# A nanobody against a POTRA domain-containing protein

The target, a POTRA domain-containing protein from a Verrucomicrobiota bacterium: MKALGFLGLFFIMNGSPLFAGPLQFAGGDGSSIESAVIIRGAKNEGEGISAEHQYLSSHFGSWFLKRQALINKKGRFYDQMQITDKTGSDRLVYFDITEFFAK

The starting nanobody: EVQLQASGGGLVQAGGSLRLSCAASGSILGIYYMAWYRQSPGKERELVAKSFNGRTSYADSVKGRFTISNDAAKNTVDLQMNSLKPEDTAVYYCNAYIRLDDGDIIVAPRVWGQGTQVTVSS

Modelled complex:
């Protein structure tokens, strides 16, 4: 019994390109340039910026942007986002935006 | 402190033209990247036009009608808007990454101008 349902659910969840939304988050947790969250699949900067905000909301809840800077490191572009979370704590979150920046 | 000032908005009839201007003030090495965004009521802010490294690009909805240009001597970026449509009605914002220093790793703070209203009537 239940093994077929379990196996089917597992493969659908792990390898289903049928849920291929245009946006994906890869890379690390955004704590540094080296661990930047990689934004993939944005068709334009508007979608890319929305993806950054979606990531911040899903990981930090309520937040507001204190400042932002663009980093160009050897031709890769990063958004350095300084945010304040709901506890009033500041943090830097790094996004690799090379795929959508300036395109 | 660097500030951006957008100007040139107003009321215009469909088919008309407007020219927006965005000027940077303060002590800067240059404008690393400049863009125009717009926001209609109830919608998210969208990129309209950008200029980076001598290259320009436009949202599909404005291609062929809008032209971004810059004047590095005046630290301004302009948006020429021709063949305006009612759907171009929005608050327009200029945005730039401002280069303050030289280096192998460039860190350019992002600065926003205040909005300028563009209203296109039928």
């Amino acid at each position: 019994m239940k093994a077929l349902g379990f196996l089917g659910l597992f493969f659908i969840m792990n390898g289903s390109p049928l849920f291929a939304g245009p946006l994906q988050f890869a890379g690390g947790d955004g704590s540094s340039i080296e661990s930047a969250v990689i934004i993939r699949g944005a068709k334009n900067e508007g979608e890319g910026i929305s993806a950054e905000h979606q990531y911040l909301s899903s990981h930090f809840g309520s937040w507001f942007l204190k400042r932002q800077a663009l980093i160009n490191k050897k031709g890769r572009f990063y958004d350095q986002m300084q945010i304040t979370d709901k506890t009033g704590s500041d943090r830097l979150v790094y996004f690799d935006i090379t795929e959508f920046f300036a395109k | 402190e660097v500030q951006l000032q957008a100007s040139g908005g107003g009321l215009v009839q469909a088919g008309g033209s407007l020219r927006l201007s965005c000027a940077a003030s303060g002590s800067i090495l240059g404008i690393y990247y400049m863009a125009w965004y717009r926001q209609s009521p109830g919608k998210e802010r969208e990129l309209v036009a950008k200029s980076f490294n001598g290259r320009t690009s436009y949202a599909d909805s404005v291609k062929g009608r809008f032209t971004i240009s810059n004047d590095a001597a005046k630290n301004t970026v302009d948006l020429q808007m021709n063949s305006l449509k009612p759907e171009d009605t929005a608050v327009y914002y200029c945005n730039a990454y401002i280069r303050l220093d030289d280096g192998d790793i460039i860190v350019a703070p992002r600065v926003w101008g205040q909005g300028t209203q563009v209203t296109v009537s039928s």

The site comprises the target's strand residues Q68 to K73 and F77, helix residue E45, and loop residues F101 to K103. The binder's CDR3 pairs backbone to backbone with the strand, while CDR1 and CDR2 reach the rest. Numbering is sequential along each chain, not by an antibody scheme.

All structures and outcomes here come from a structural model: they are plausible predictions, unverified by experiment. Each trial makes substitutions in the binder and is compared with the best design so far.

## CDR3 and the target strand

Q: What do D104V and R110K, both in CDR3, do to the starting design?

A: They are predicted to be very harmful, and no reliable pose emerges. D104 only grazes target N72, whereas R110 lies against target Q68 and hydrogen-bonds to it. Lysine keeps the charge but lacks arginine's flat guanidinium group, which may matter, though either substitution could be responsible.

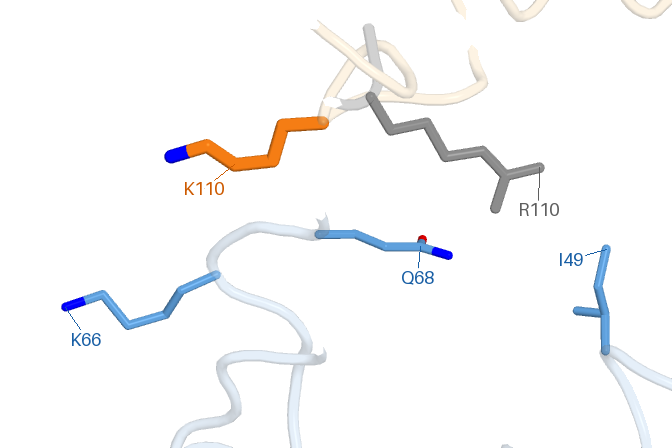
R110K overlaid on the earlier pose near target I49, K66 and Q68, with the old side chain gray, the new one orange and target residues blue. Throughout, dashed lines are the polar contacts of just the one model drawn; the text goes by what most predictions agree on, which may be fewer bonds.

Q: How does R55T in CDR2 fare together with V107I in CDR3?

A: The pair is predicted to improve binding and is carried forward. Position 55 has no lasting target contact either way. I107 rests on target I71 as valine does, and binder K50 gains packing against target E45. The extra carbon may suit the hydrophobic I71, but the credit cannot be divided.

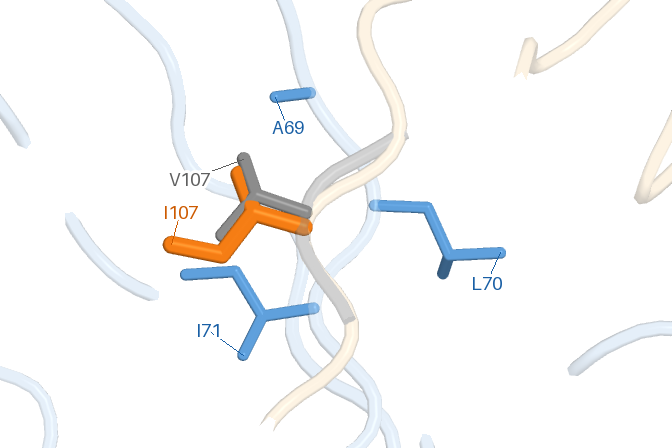
V107I beside target A69, L70 and I71.

Q: What is the effect of Y97G, at the start of CDR3?

A: The predicted effect is strongly negative. Y97 hydrogen-bonds to target Q68 and covers A69 and L70; with glycine, the binder cannot be placed with confidence. Removing the side chain probably exposes hydrophobic surface and loosens the loop.

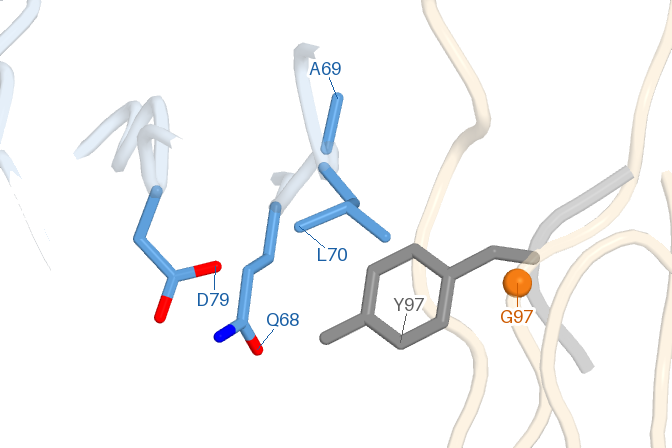
Y97G near target Q68, A69, L70 and D79.

Q: What about I107L with P109S, further along CDR3?

A: This variant is expected to be a much weaker binder, with no dependable pose. I107 sits on target I71, and P109 brushes Q68 and A69. Beta-branching favors an extended backbone and proline restricts motion, so losing either might disturb the strand pairing.

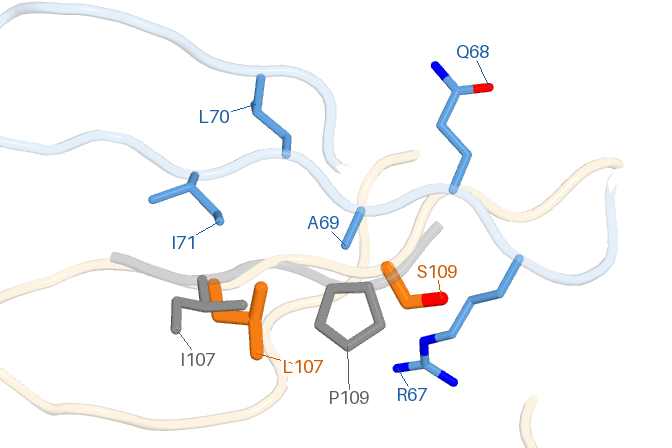
I107L and P109S along target R67 to I71.

## CDR2 and its surroundings

Q: What happens with N53D in CDR2 and L100S in CDR3?

A: They are predicted to destabilize the complex greatly. Neither position holds a steady target contact before or after, and binder K50 merely loses its packing on target E45. The contacts do not explain so large an effect.

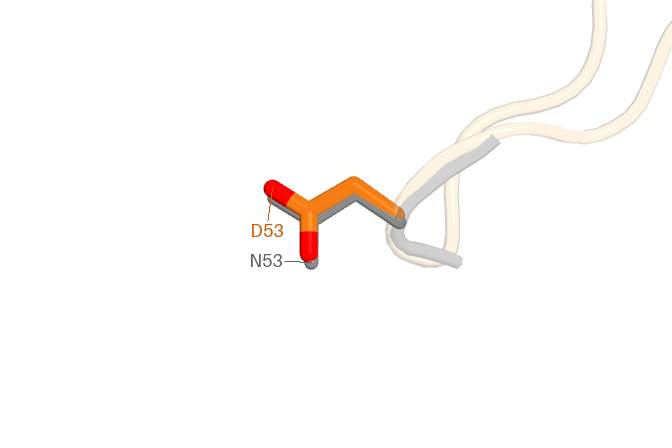
N53D, with no target residue close enough to draw.

Q: How does the binder respond to Y33T in CDR1 plus F52L in CDR2?

A: The pair is predicted to impair binding severely, leaving the pose uncertain. Y33 hydrogen-bonds to target E45 and touches F101, while F52 nestles against target F77, F101 and A102. Two smaller side chains probably cannot cover this aromatic patch.

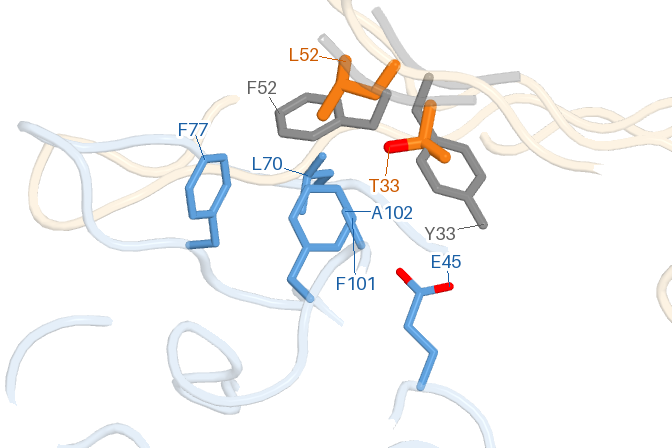
F52L and Y33T overlaid on the earlier pose near target E45, L70, F77, F101 and A102.

Q: And F52Y alone?

A: It is predicted to be harmful. Tyrosine keeps target F101 and A102 but loses F77, and binder K50 no longer packs on target E45. The added hydroxyl seems to fit this nonpolar spot poorly, perhaps displacing the ring.

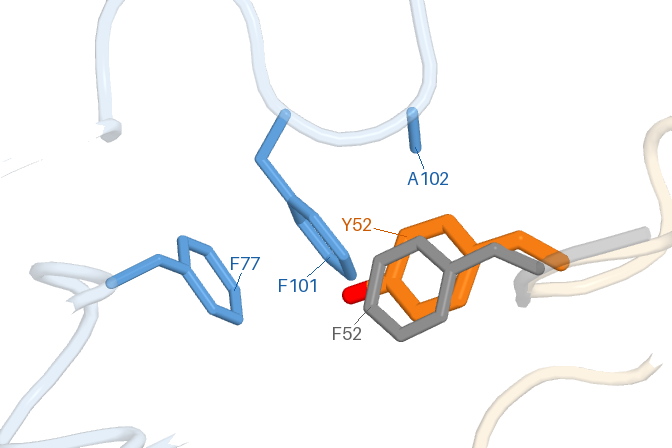
F52Y beside target F77, F101 and A102.

## Side chains along the strand

Q: What follows from T55I in CDR2 with I105E in CDR3?

A: The predicted effect is negative and large. Position 55 still makes no steady contact. E105 lies against target K73 as isoleucine does, but forms no salt bridge, and binder I107 loses target I71. Position 105 may prefer a nonpolar partner for lysine's carbon chain, although T55I could also contribute.

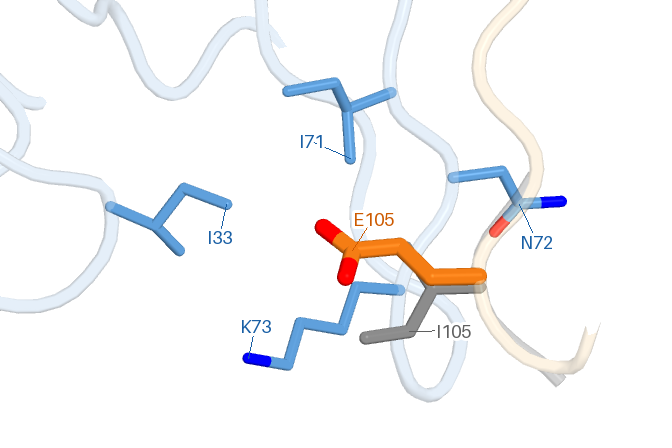
I105E near target I33, I71, N72 and K73.

Q: How does Y97L in CDR3 compare?

A: It is predicted to stabilize the complex and joins the best design so far. Leucine gives up the hydrogen bond to target Q68 and the contact with A69, keeps L70, and reaches F101. Taken with the glycine trial, this suggests that hydrophobic bulk matters more here than the hydrogen bond.

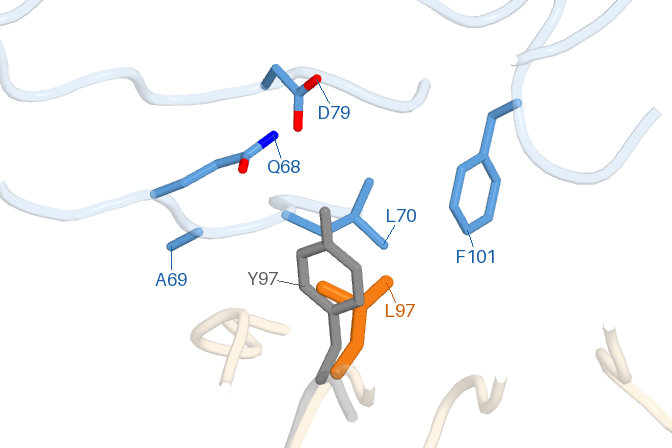
Y97L among target Q68, A69, L70, D79 and F101.

Q: What do L97I and I107A do in CDR3?

A: Together they are predicted to be highly harmful, and the binder finds no convincing placement. Isoleucine branches closer to the backbone and may fit target L70 and F101 less well than leucine, while alanine offers target I71 little surface. The trial cannot separate these explanations.

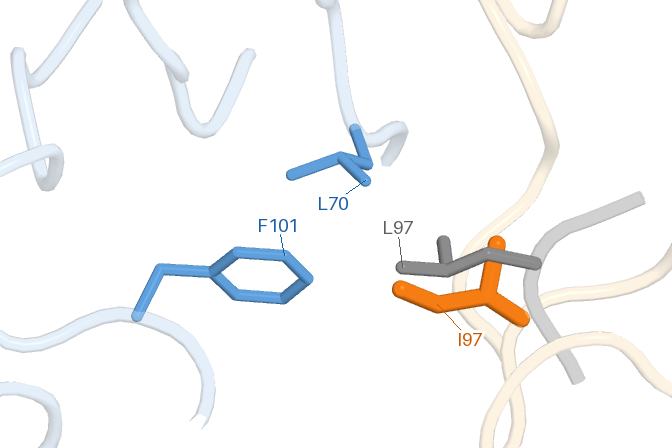
L97I beside target L70 and F101.

Q: What is the result of I105L with A108Y, also in CDR3?

A: A far weaker binder is expected. L105 adds target I71 to its K73 contact, and Y108 keeps the backbone bond to target L70 while also packing against it. Binder Y32 gains target F101 but loses its hydrogen bond to N72; binder F52 loses target F77, and binder I106 stops packing on N72. The new bulk may push established contacts apart.

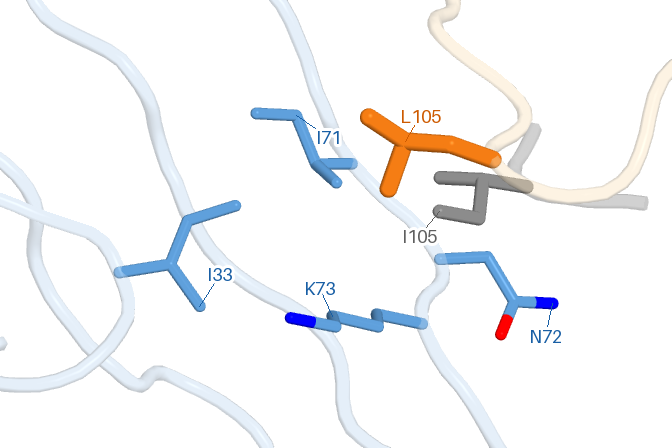
I105L near target I33, I71, N72 and K73.

## Around the target's C-terminal loop

Q: How do F52I in CDR2 and I107Y in CDR3 fare?

A: They are predicted to impair binding. I52 retains target F101 and A102 but misses F77, and Y107 meets target A69 instead of I71. Binder Y33 also loses target F101, and binder I106 its packing on target N72. Both new shapes appear to match their surfaces less well.

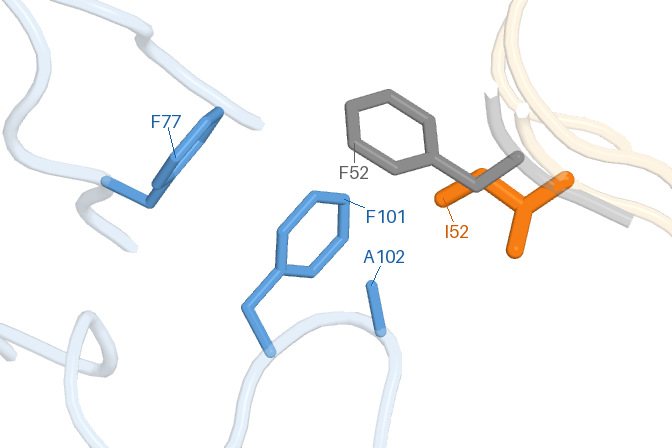
F52I beside target F77, F101 and A102.

Q: What if F52I is paired with Y33D in CDR1?

A: The predicted effect is heavily negative, with no trustworthy pose. Aspartate replaces a ring that contacts target E45, F101 and A102, and its charge could repel E45. Because the previous trial retains a pose with F52I, suspicion falls on Y33D, though it is not tested alone.

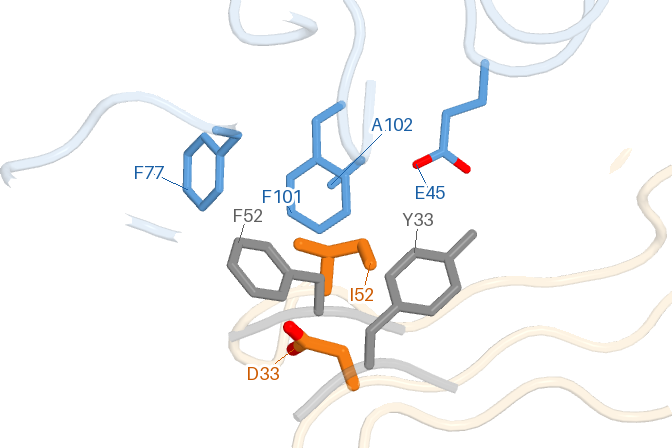
F52I and Y33D overlaid on the earlier pose near target E45, F77, F101 and A102.

Q: What comes of L29F in CDR1 with S57K in CDR2?

A: They are predicted to be helpful, and both are kept. Position 29 has no steady target contact in either form. Unlike serine, K57 just reaches target A102 and K103. It might be drawn to the chain's terminal carboxylate, but such faint contacts do not establish a cause.

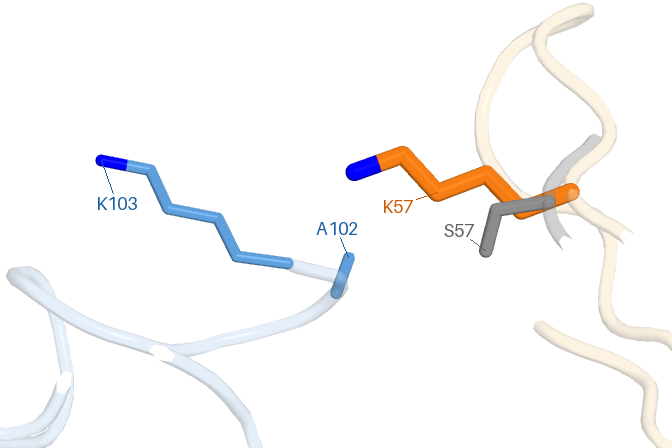
S57K near target A102 and K103.

## The strand pairing and its flanks

Q: What do Y32F in CDR1 and R110E in CDR3 bring?

A: They are predicted to destabilize the complex markedly. F32 keeps target L70 and gains F77, but has no hydroxyl to bond with N72. E110 retains its backbone bond to target Q68 without packing on it, and binder I106 loses its packing on target N72. Weakening both ends of the strand may account for the result.

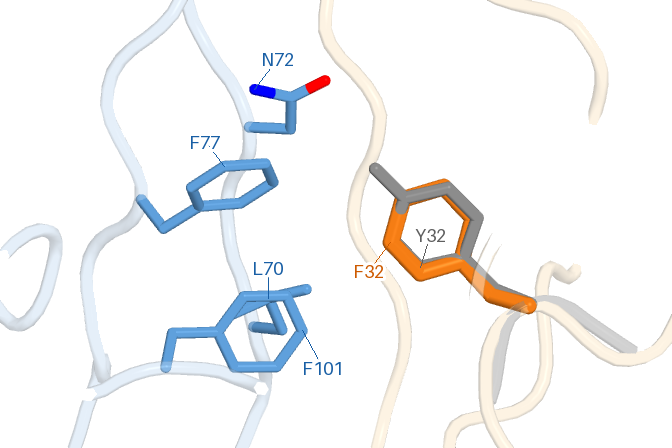
Y32F among target L70, N72, F77 and F101.

Q: How does R110H behave by itself?

A: It is predicted to impair binding greatly, and the pose becomes unreliable. Histidine is shorter and mostly uncharged, and probably cannot lie along target Q68 as arginine does. The lysine and glutamate trials agree with a preference for arginine, though each includes another substitution.

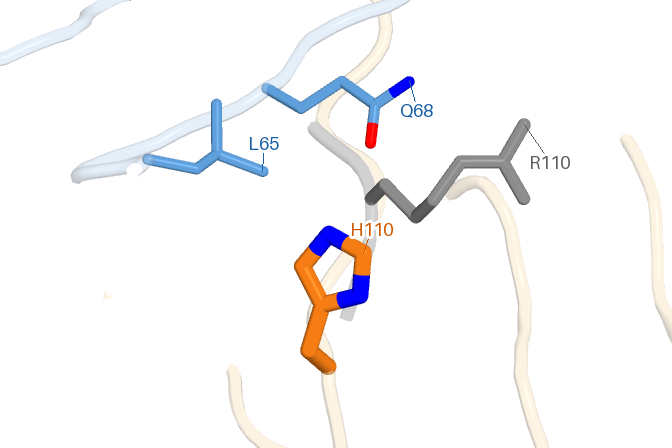
R110H overlaid on the earlier pose near target L65 and Q68.

Q: What is the effect of I106T with A108V in CDR3?

A: They are predicted to be very harmful. Both keep their backbone bonds, to target N72 and L70 respectively, but T106 loses the packing on N72 and the binder shifts. Binder Y37 meets target I49, and binder R110 gains target A69 and a salt bridge to D79. These gains apparently cannot offset binder Y32 leaving target L70 and N72, and binder Y33 leaving target A102.

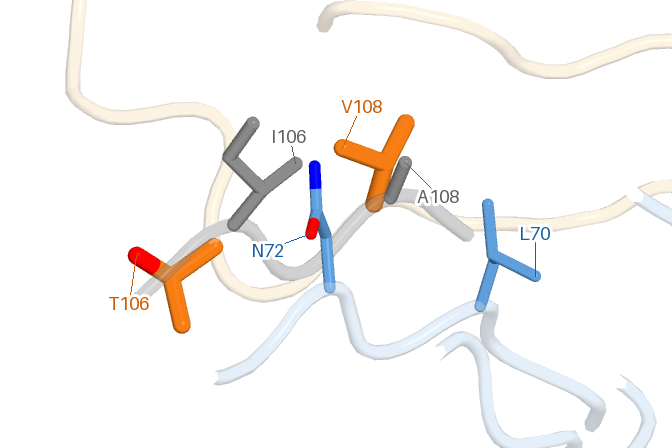
I106T and A108V beside target L70 and N72.

## The whole interface

The best design overall carries L29F, R55T, S57K, Y97L and V107I. It is expected to be a much stronger binder than the start, and its modelled interface is confident.

Its sequence: EVQLQASGGGLVQAGGSLRLSCAASGSIFGIYYMAWYRQSPGKERELVAKSFNGTTKYADSVKGRFTISNDAAKNTVDLQMNSLKPEDTAVYYCNALIRLDDGDIIIAPRVWGQGTQVTVSS

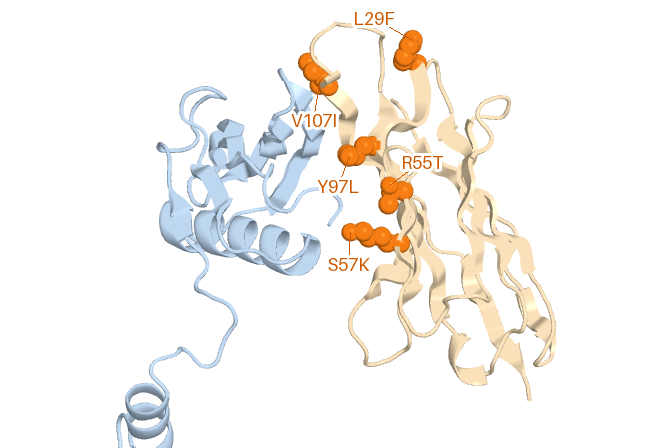
The final complex, with the target pale blue, the binder pale orange and side chains that differ from the start as orange spheres.

The predictions favor a CDR3 whose I106, A108 and R110 pair through their backbones with target N72, L70 and Q68. They favor arginine at 110, a small residue at 108, and isoleucine at 105 to 107, although these isoleucines are tested only in pairs of substitutions and I107's contact with target I71 is not steady in the final model.

The target's hydrophobic patch is best served by binder L97 against L70 and F101, and by binder F52 against F77, F101 and A102. At its polar edges, binder Y32 hydrogen-bonds to target N72, while binder Y33 and K50 hold target E45 through a hydrogen bond and a salt bridge.

The predictions argue against glycine at binder position 97, tyrosine at 52 and histidine at 110. Less certainly, they discourage acidic residues at 33, 105 and 110, and extra bulk at 108 that gains contacts at the expense of existing ones.